The target is biotin carboxylase from Gammaproteobacteria, possibly just one domain of the enzyme, and the binder is an antibody Fv. Every structure and binding outcome here is a computed prediction, with no affinity measurement behind it.

Target sequence: MFDKLLIANRGAIACRILRTLRTLDVKGVAVYSEADIASLHIQQADEAYSLGDGPAAQTYLVVDKILDAARESGAKAIHPGYGFLSENAAFAEACEAAGIAFVGPTPEQLRVFGLKHTARALARQHGVPLLEGTELLENLDAALAAGERVAIR

Starting design: VH: QVQLQESGPGLVKPSETLSLTCTVSGGSVSSDDVFWGWIRQPPGKGLEWIGSIDGFAQAIYNPSLKSRVTISVDTSKNQFSLKMNSMTAADTAVYYCARDLSYEEYSDDDYNGIGFLYWGQGTLVTVSS VL: QSALTQPPSVSGAPGQRVAISCTGSSANIGPLYEVHWYQQLPRTAPKLLIYGNSNRPSGVPDRFSGSQSGTSASLVITGLQPEDEADYFCQSSDIFTFITVFGTGTKVTVL

This is the structural model for those sequences.
């Protein structure tokens, strides 16, 4: 179960993901280099963690810094955005090893993430018990049916 | 208030590279919350998205075009640009640059994707020998 | 592949209602996607008409409305007027990857 997701990116990509997280009732964690301290994605996040000074190679691209921010914030998932670490297999493996869900670059991985969160959001809204892991997908039909009954009203 | 204007050659020979520039006025290409896009339209046909880029030069491309397309941003000139390699007659089209909705331009409703609010006038690029 | 399917043309008399369908699949329309609509008058750039499935930008008349259900979307024009004669395009937008797909386009003719 995760209520919090870290966005390992910046700029418009991070801002869009943060708005999607608000729609899904998931808290958003931003990271930033000190050069980006005034950036909008920080203002739109629920929490923000500094990656220090320097270009992306010393900040946004440093796997250990991203994972440290995820641990400190308590985020159980990371979305890399587009570019940066989004296609880095070693980063995705490091997230898995740390018990952090990687919302990865493949359309199938992103689709499964979105379906899980949609089902959990509908389940909470309609009083269906929250379930862990793969059991959440098994309750997707029940959550959607619950949402349909409410919408009829 | 935001205005976009495409510039570049109207004629490109087959196998050569197209290079177009979009000049932005009334706003900044380095705005935190918007994407800038390139969209094309072959004569008498539909729209095709080529790609989008943000002010931090993070680009997203149409998968079918990704191997031959590069989009870039030049904040000092307030411009963003399109390069497309290996042009063929099938690439003859009107090319548009466009800007996404910003968070200040949509209502309190959810808006999380990319839609194009401001468009340039378009420039016809013909690929002919 | 990947283009959203629209009827090539629809027509109506002034004052009538017309509807334009935009048919996709689970890979481009649904909970993880938003549908936008554009009007394109002859020899002009497209104009954003509907964003986020059903919202109108400032200045778009309320006789234009959008909706989305399942793997399809619809644009409805009520009170059809002669100036509505144009091409109309839907667009899907993936809310996580930002991949964008346009529909095949529909010519609206006002009789």
């Amino acid at each position: 179960m995760f209520d919090k997701l870290l966005i390992a990116n910046r700029g418009a990509i991070a801002c869009r993901i943060l708005r999607t997280l608000r729609t899904l009732d998931v808290k958003g964690v931003a990271v930033y280099s000190e050069a980006d301290i005034a950036s909008l994605h920080i203002q739109q996040a629920d929490e923000a963690y500094s990656l220090g000074d320097g270009p992306a190679a010393q900040t946004y691209l440093v796997v250990d810094k991203i994972l440290d921010a995820a641990r400190e914030s308590g985020a159980k998932a990371i979305h890399p955005g587009y570019g940066f670490l989004s296609e880095n297999a070693a980063f995705a493996e490091a997230c898995e090893a740390a018990g952090i869900a990687f919302v990865g670059p493949t359309p199938e991985q992103l689709r499964v993430f979105g379906l899980k969160h949609t089902a959990r959001a509908l389940a909470r809204q309609h009083g269906v018990p929250l379930l862990e892991g793969t059991e959440l997908l098994e309750n997707l039909d029940a959550a959607l049916a619950a949402g349909e009954r409410v919408a009829i009203r | 208030q935001v205005q976009l204007q495409e510039s570049g050659p109207g004629l490109v020979k087959p196998s050569e590279t197209l290079s177009l520039t979009c000049t932005v006025s009334g706003g900044s290409v380095s705005s935190d919350d918007v994407f800038w896009g390139w969209i094309r339209q072959p004569p008498g046909k539909g729209l095709e998205w080529i790609g989008s880029i943000d002010g931090f030069a993070q680009a997203i491309y149409n998968p079918s075009l990704k191997s031959r397309v590069t989009i870039s941003v030049d904040t000092s000139k307030n411009q963003f640009s399109l390069k497309m390699n290996s042009m063929t007659a099938a690439d003859t089209a009107v090319y548009y640059c466009a800007r996404d909705l910003s968070y200040e331009e949509y209502s309190d409703d959810d808006y999380n994707g990319i839609g194009f609010l401001y468009w340039g006038q378009g420039t016809l690029v013909t690929v002919s020998s | 592949q990947s283009a959203l399917t629209q009827p090539p043309s629809v027509s109506g008399a002034p004052g009538q209602r017309v509807a334009i369908s935009c048919t996709g699949s689970s890979a481009n329309i649904g909970p993880l996607y938003e549908v936008h609509w554009y009007q394109q008058l002859p020899r002009t750039a497209p104009k954003l008409l509907i964003y986020g499935n059903s919202n109108r930008p400032s200045g778009v008349p309320d006789r234009f409305s959008g909706s989305q259900s399942g793997t399809s979307a619809s644009l409805v024009i009520t009170g059809l007027q002669p100036e509505d004669e144009a091409d109309y395009f839907c667009q899907s937008s993936d809310i996580f990857t930002f991949i964008t797909v346009f529909g095949t386009g529909t010519k609206v003719t006002v009789l």

Residues are numbered sequentially along each chain, without an antibody numbering scheme. Binder residues are marked heavy or light, and all others belong to the target.

The starting design sits across the target helix that carries A12, I13, R16, R19 and T20. Heavy D33 and D100 form salt bridges with target R16, while heavy F35 and light F98 rest against I13 and R16. CDR-H2 meets the target loops around R10 and Y82, and CDR-L3 reaches from T20 to L110 and F113. Each mutant is made from the reference, meaning the best design so far, and compared with it.

How is the light F96Y mutant predicted to bind, compared with the reference? It is expected to bind more weakly, so the mutation is dropped. Light F96, in CDR-L3, lies against target T20, H79, L110 and F113. Tyrosine adds only a hydroxyl, which may be hard to accommodate in such largely nonpolar surroundings. The mutant cannot be placed reliably on the target, so this remains an inference.

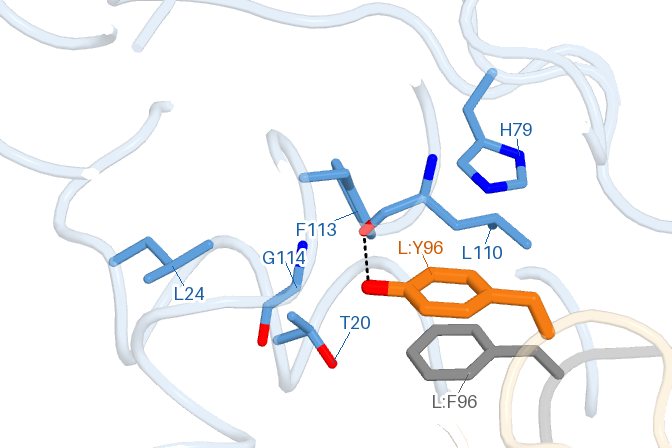
Light F96Y near target T20, H79, L110 and F113, with the old side chain gray, the new one orange and target residues blue. Throughout, dashed lines are the polar contacts of just the one model drawn; the discussion ignores those that don't recur across predictions.

Does heavy F56W + A59T + I60H improve predicted binding? No, it declines, and the reference stands. In CDR-H2, heavy F56 covers target R10 and G11, heavy A59 grazes Y82, and heavy I60 leans on Y82. A larger ring and more polar neighbors could disturb this fit, but no trustworthy model of the complex emerges and the blame cannot be divided.

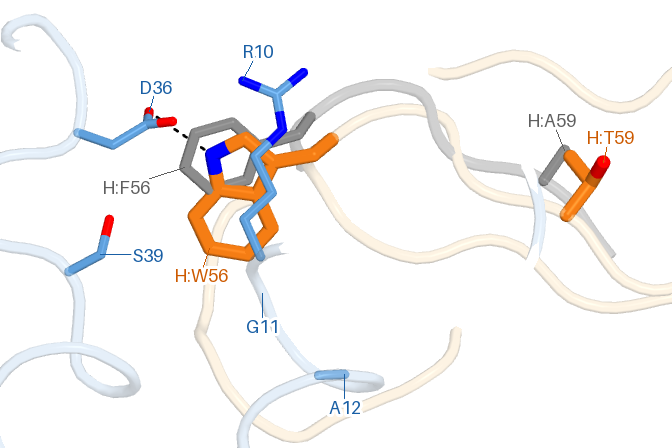
Heavy F56W + A59T near target R10, G11, A12, D36 and S39.

True or false: would heavy D100E cost the binder some of its predicted binding? False; binding is expected to stay about the same, and the aspartate is kept. The longer glutamate in CDR-H3 preserves the salt bridge with target R16. Heavy Y106 and N112 gain hydrogen bonds to R16, while heavy L101 and Y111 lose their backbone bonds to R16 and R19. The negative charge seems to matter more here than the exact reach.

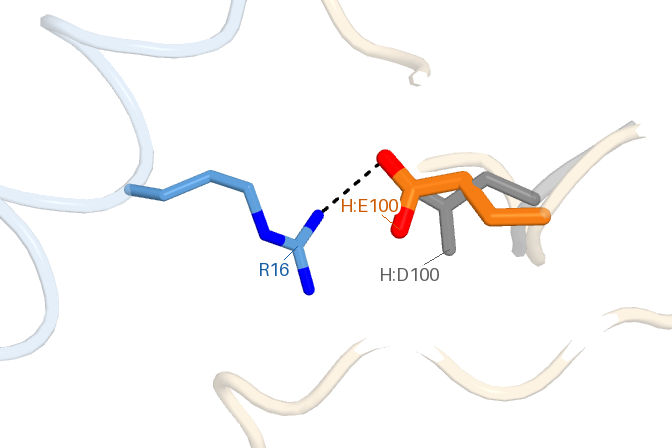
Heavy D100E beside target R16.

Is the heavy F56R mutant predicted to be worse at binding than the reference? No, it is about equivalent, and it is not adopted. Arginine still lies against target R10, gives up G11, and adds a salt bridge with D36 and a hydrogen bond to S39. Meanwhile heavy Q58 loses its bond to target N9. The gains and losses may cancel, and an aromatic ring appears unnecessary at this position.

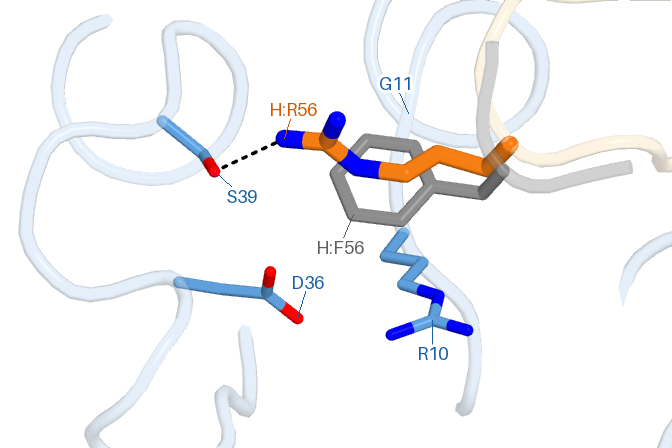
Heavy F56R among target R10, G11, D36 and S39.

Is predicted binding lower or higher after heavy F56V + D109R + N112S? Much higher, and this mutant becomes the reference. The compact heavy V56 keeps the contact with target R10 but releases G11. In CDR-H3, heavy D109 has no stable contact, whereas its replacement hydrogen-bonds to target R19 through the backbone. Heavy N112 lies against R19 and T20 and bonds to the T20 backbone, while the serine only brushes that helix.

Elsewhere, heavy D54 gains a bond to the backbone of target I13, and light F98 reaches I17. Smaller side chains may let the loops settle more closely, although no single mutation can take the credit.

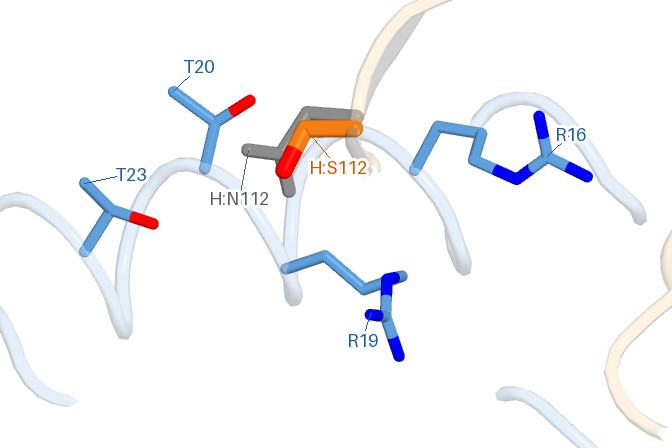
Heavy N112S beside target R16, R19, T20 and T23.

What happens to predicted binding when the binder carries heavy V34F + light F96V + light F98L? It deteriorates sharply, and all three are discarded. Heavy V34 in CDR-H1 only skims target A12 and R16. Light F96 fills a patch that includes T20, L24, L110 and F113, and light F98 covers R16 and I17. Shrinking both rings probably removes useful packing, and the new heavy-chain ring may crowd its loop, but there is no dependable pose to check this against.

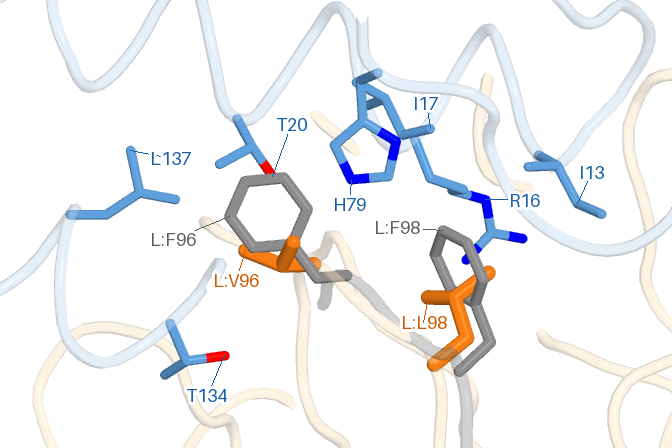
Light F96V + F98L with target I13, R16, I17, T20 and H79.

How does heavy D54G + I60P + Y111R compare with the reference in modelled binding? It is predicted to bind more weakly and is set aside. Heavy D54, in CDR-H2, hydrogen-bonds to the backbone of target A12 and I13 near the start of the helix, where exposed amides welcome a carboxylate. Glycine cannot supply these bonds. Heavy P60 still meets target Y82, and heavy R111 keeps the backbone bond to R19, so the missing aspartate is the likeliest cause. The binder also shifts, and heavy Q58 loses its bond to N9.

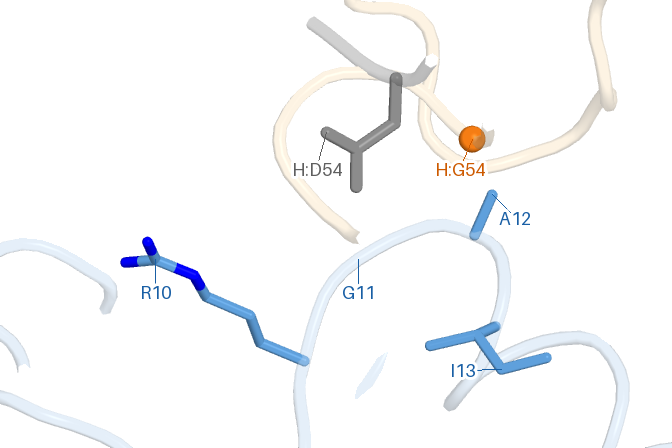
Heavy D54G beside target R10, G11, A12 and I13.

Does predicted binding improve with heavy F35L? Yes, it does, and leucine is carried forward. The phenylalanine in CDR-H1 touches target A12, I13 and R16, whereas leucine in this model packs only against I13. Its neighbors gain, however: heavy D54 now packs against I13, and heavy Q58 packs against N9 and bonds to the Y82 backbone. The smaller side chain seems to make room for CDR-H2 to close in.

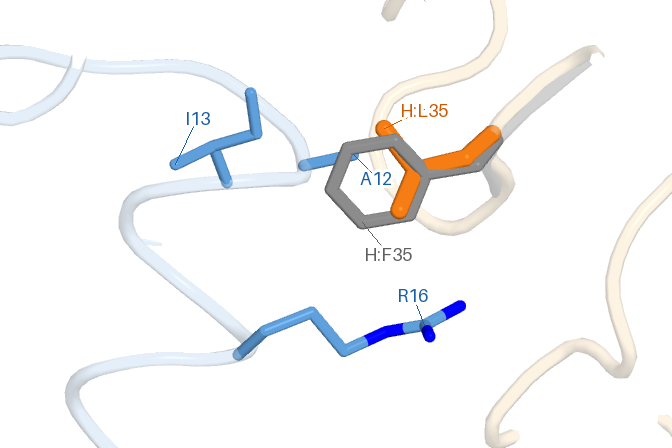
Heavy F35L facing target A12, I13 and R16.

True or false: would light P31K + Y33H + F96L reduce predicted binding? False; the model shows a gain, making this the new reference. In CDR-L1, light K31 lies against target T118, whereas the proline meets L144. Light Y33 only grazes R111, and the histidine has no lasting contact. Light L96 retains T20, L110 and F113 while releasing L24 and G114, and light I99 gains P107. Leucine may fill this hydrophobic patch with less crowding than a ring, though its share of the gain is not isolated.

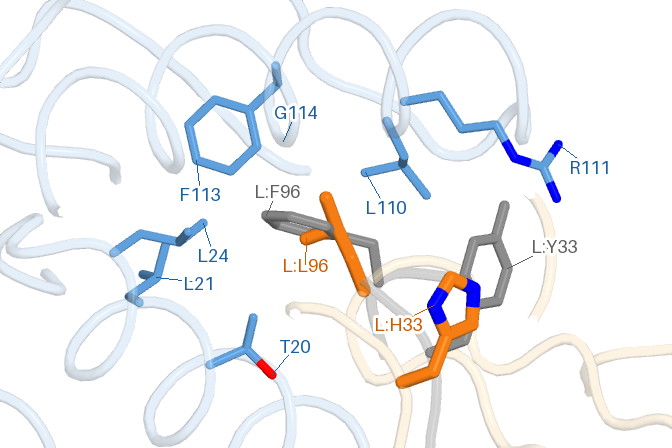
Light F96L + Y33H near target T20, L24, L110, R111 and F113.

Is light I95Q + L96F + T97L expected to bind worse than the reference? Yes, it is predicted to be worse, so the reference is unchanged. Light Q95 keeps the isoleucine's packing and backbone bond to target T20. Light F96 leaves F113 and spreads toward I17, H79 and V103, while light L97 adds P105 and T106 to the threonine's P107 and L110. These extra contacts come with a shifted binder, in which heavy Q58 loses its bonds to N9 and R10. A bulkier CDR-L3 may gain locally at the heavy chain's expense.

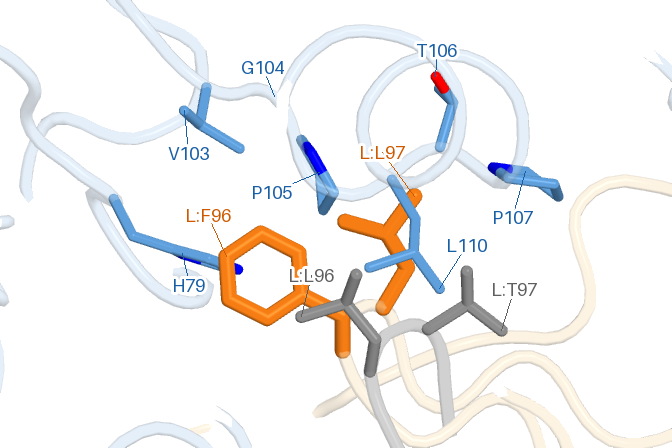
Light L96F + T97L among target H79, V103, P105, P107 and L110.

Does modelled binding end up lower or higher with heavy L35F + heavy Q58N + light L96F? Lower, and none of these is kept. Heavy F35 touches target A12, I13 and R16, just as leucine does in the current reference, but heavy D54 and I60 lose their packing on I13. The shorter heavy N58 still bonds to N9 and R10 but no longer reaches Y82. Light F96 holds T20 and trades L110 and F113 for H79. Any of these losses could contribute.

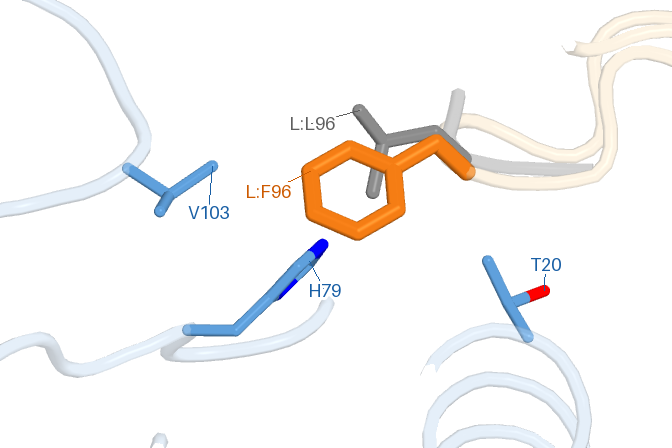
Light L96F near target T20, H79 and V103, with the old binder laid onto the new pose.

What does heavy L35M + heavy R109A + light L32S do to predicted binding? It falls steeply, and the mutant is rejected. Methionine keeps target A12 but loses the leucine's hold on I13 and R16, and light S32 gives up the leucine's contact with G114. Heavy A109 retains the backbone bond to R19, so that bond does not need arginine. The binder moves, and heavy Q58 loses its bond to R10. Weaker hydrophobic packing on both chains is a plausible cause.

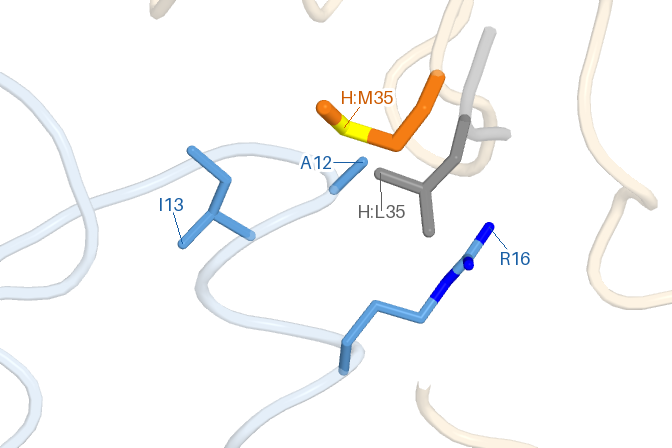
Heavy L35M facing target A12, I13 and R16.

How is heavy L35F + V56F + I60L expected to bind relative to the reference? The prediction is weaker binding, and the reference stays. Heavy F35 meets the same target residues as leucine, and heavy F56 adds G11 to R10. Heavy L60, however, loses the isoleucine's contacts with I13 and Y82. Heavy D54 again stops packing on I13, and heavy Q58 loses its bonds to N9 and R10. This fits the idea that a ring at heavy 35 holds CDR-H2 away, though the other mutations may contribute.

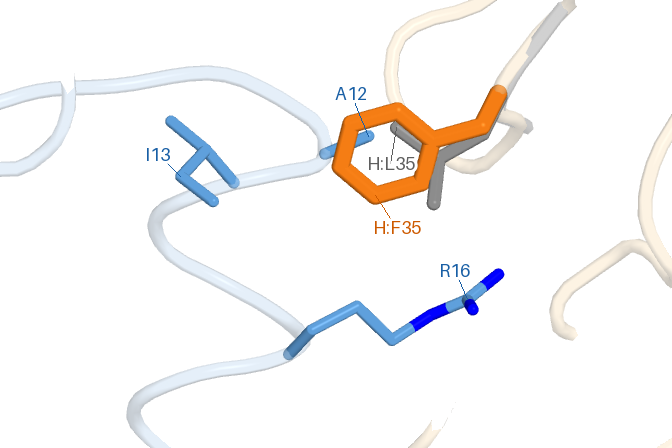
Heavy L35F beside target A12, I13 and R16.

Does heavy Y106R + light L96I + light T97L bring an improvement in predicted binding? No, it declines greatly, and the mutations are dropped. Heavy Y106, in CDR-H3, bonds to target R16 and lies against R16 and R19. Arginine makes no steady contact, perhaps because like charges repel. Light I96 loses the leucine's packing, and light L97 moves from P107 and L110 to P105. New backbone bonds to H79 and Y82 apparently do not compensate, and in the shifted pose heavy L35 leaves I13 and R16.

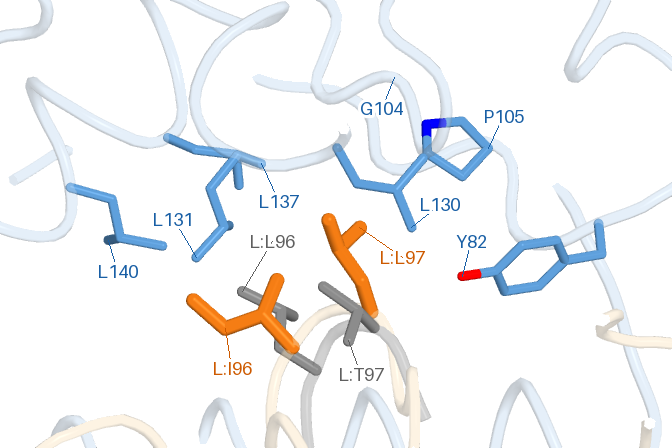
Light L96I + T97L near target Y82, G104 and P105.

The best design overall carries heavy F35L + F56V + D109R + N112S and light P31K + Y33H + F96L. It is predicted to bind far better than the start, with a confidently modelled interface.

Final design: VH: QVQLQESGPGLVKPSETLSLTCTVSGGSVSSDDVLWGWIRQPPGKGLEWIGSIDGVAQAIYNPSLKSRVTISVDTSKNQFSLKMNSMTAADTAVYYCARDLSYEEYSDRDYSGIGFLYWGQGTLVTVSS VL: QSALTQPPSVSGAPGQRVAISCTGSSANIGKLHEVHWYQQLPRTAPKLLIYGNSNRPSGVPDRFSGSQSGTSASLVITGLQPEDEADYFCQSSDILTFITVFGTGTKVTVL

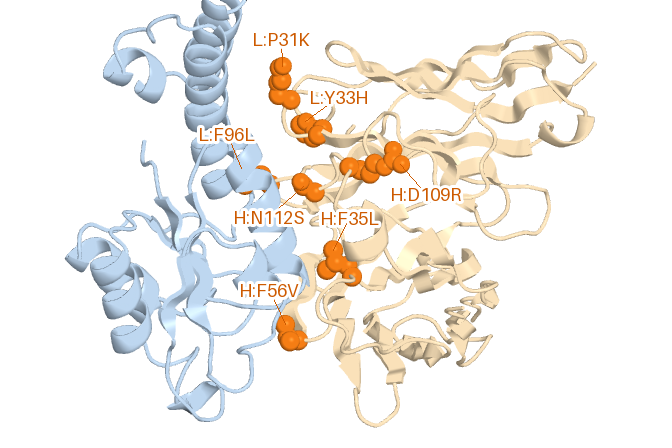
The whole final complex, with the target pale blue, the binder pale orange and side chains that differ from the start as orange spheres.

The predictions favor a binder centered on the target helix from A12 to T20. Target R16 is well served by an acid at heavy 100, either aspartate or glutamate, and by tyrosine at heavy 106, while R19 takes backbone bonds from heavy 109 and 111. Around A12 and I13, the clearest preference is leucine over phenylalanine at heavy 35. This appears to let heavy D54, Q58 and I60 fit against the helix start and the loops at N9 and Y82. Heavy 56 needs no ring, and valine serves in the best design.

On the light chain, the favored arrangement puts leucine at 96 against target T20, L110 and F113, with T97 by P107, F98 over R16 and I17, and L32 at G114. The predictions argue against tyrosine at light 96 and, less directly because the mutations come in groups, against valine or isoleucine there, a larger light 97, removal of the heavy 54 carboxylate, and a positive charge at heavy 106. Extra local contacts seem to be a poor trade whenever they pull CDR-H2 off its hydrogen bonds.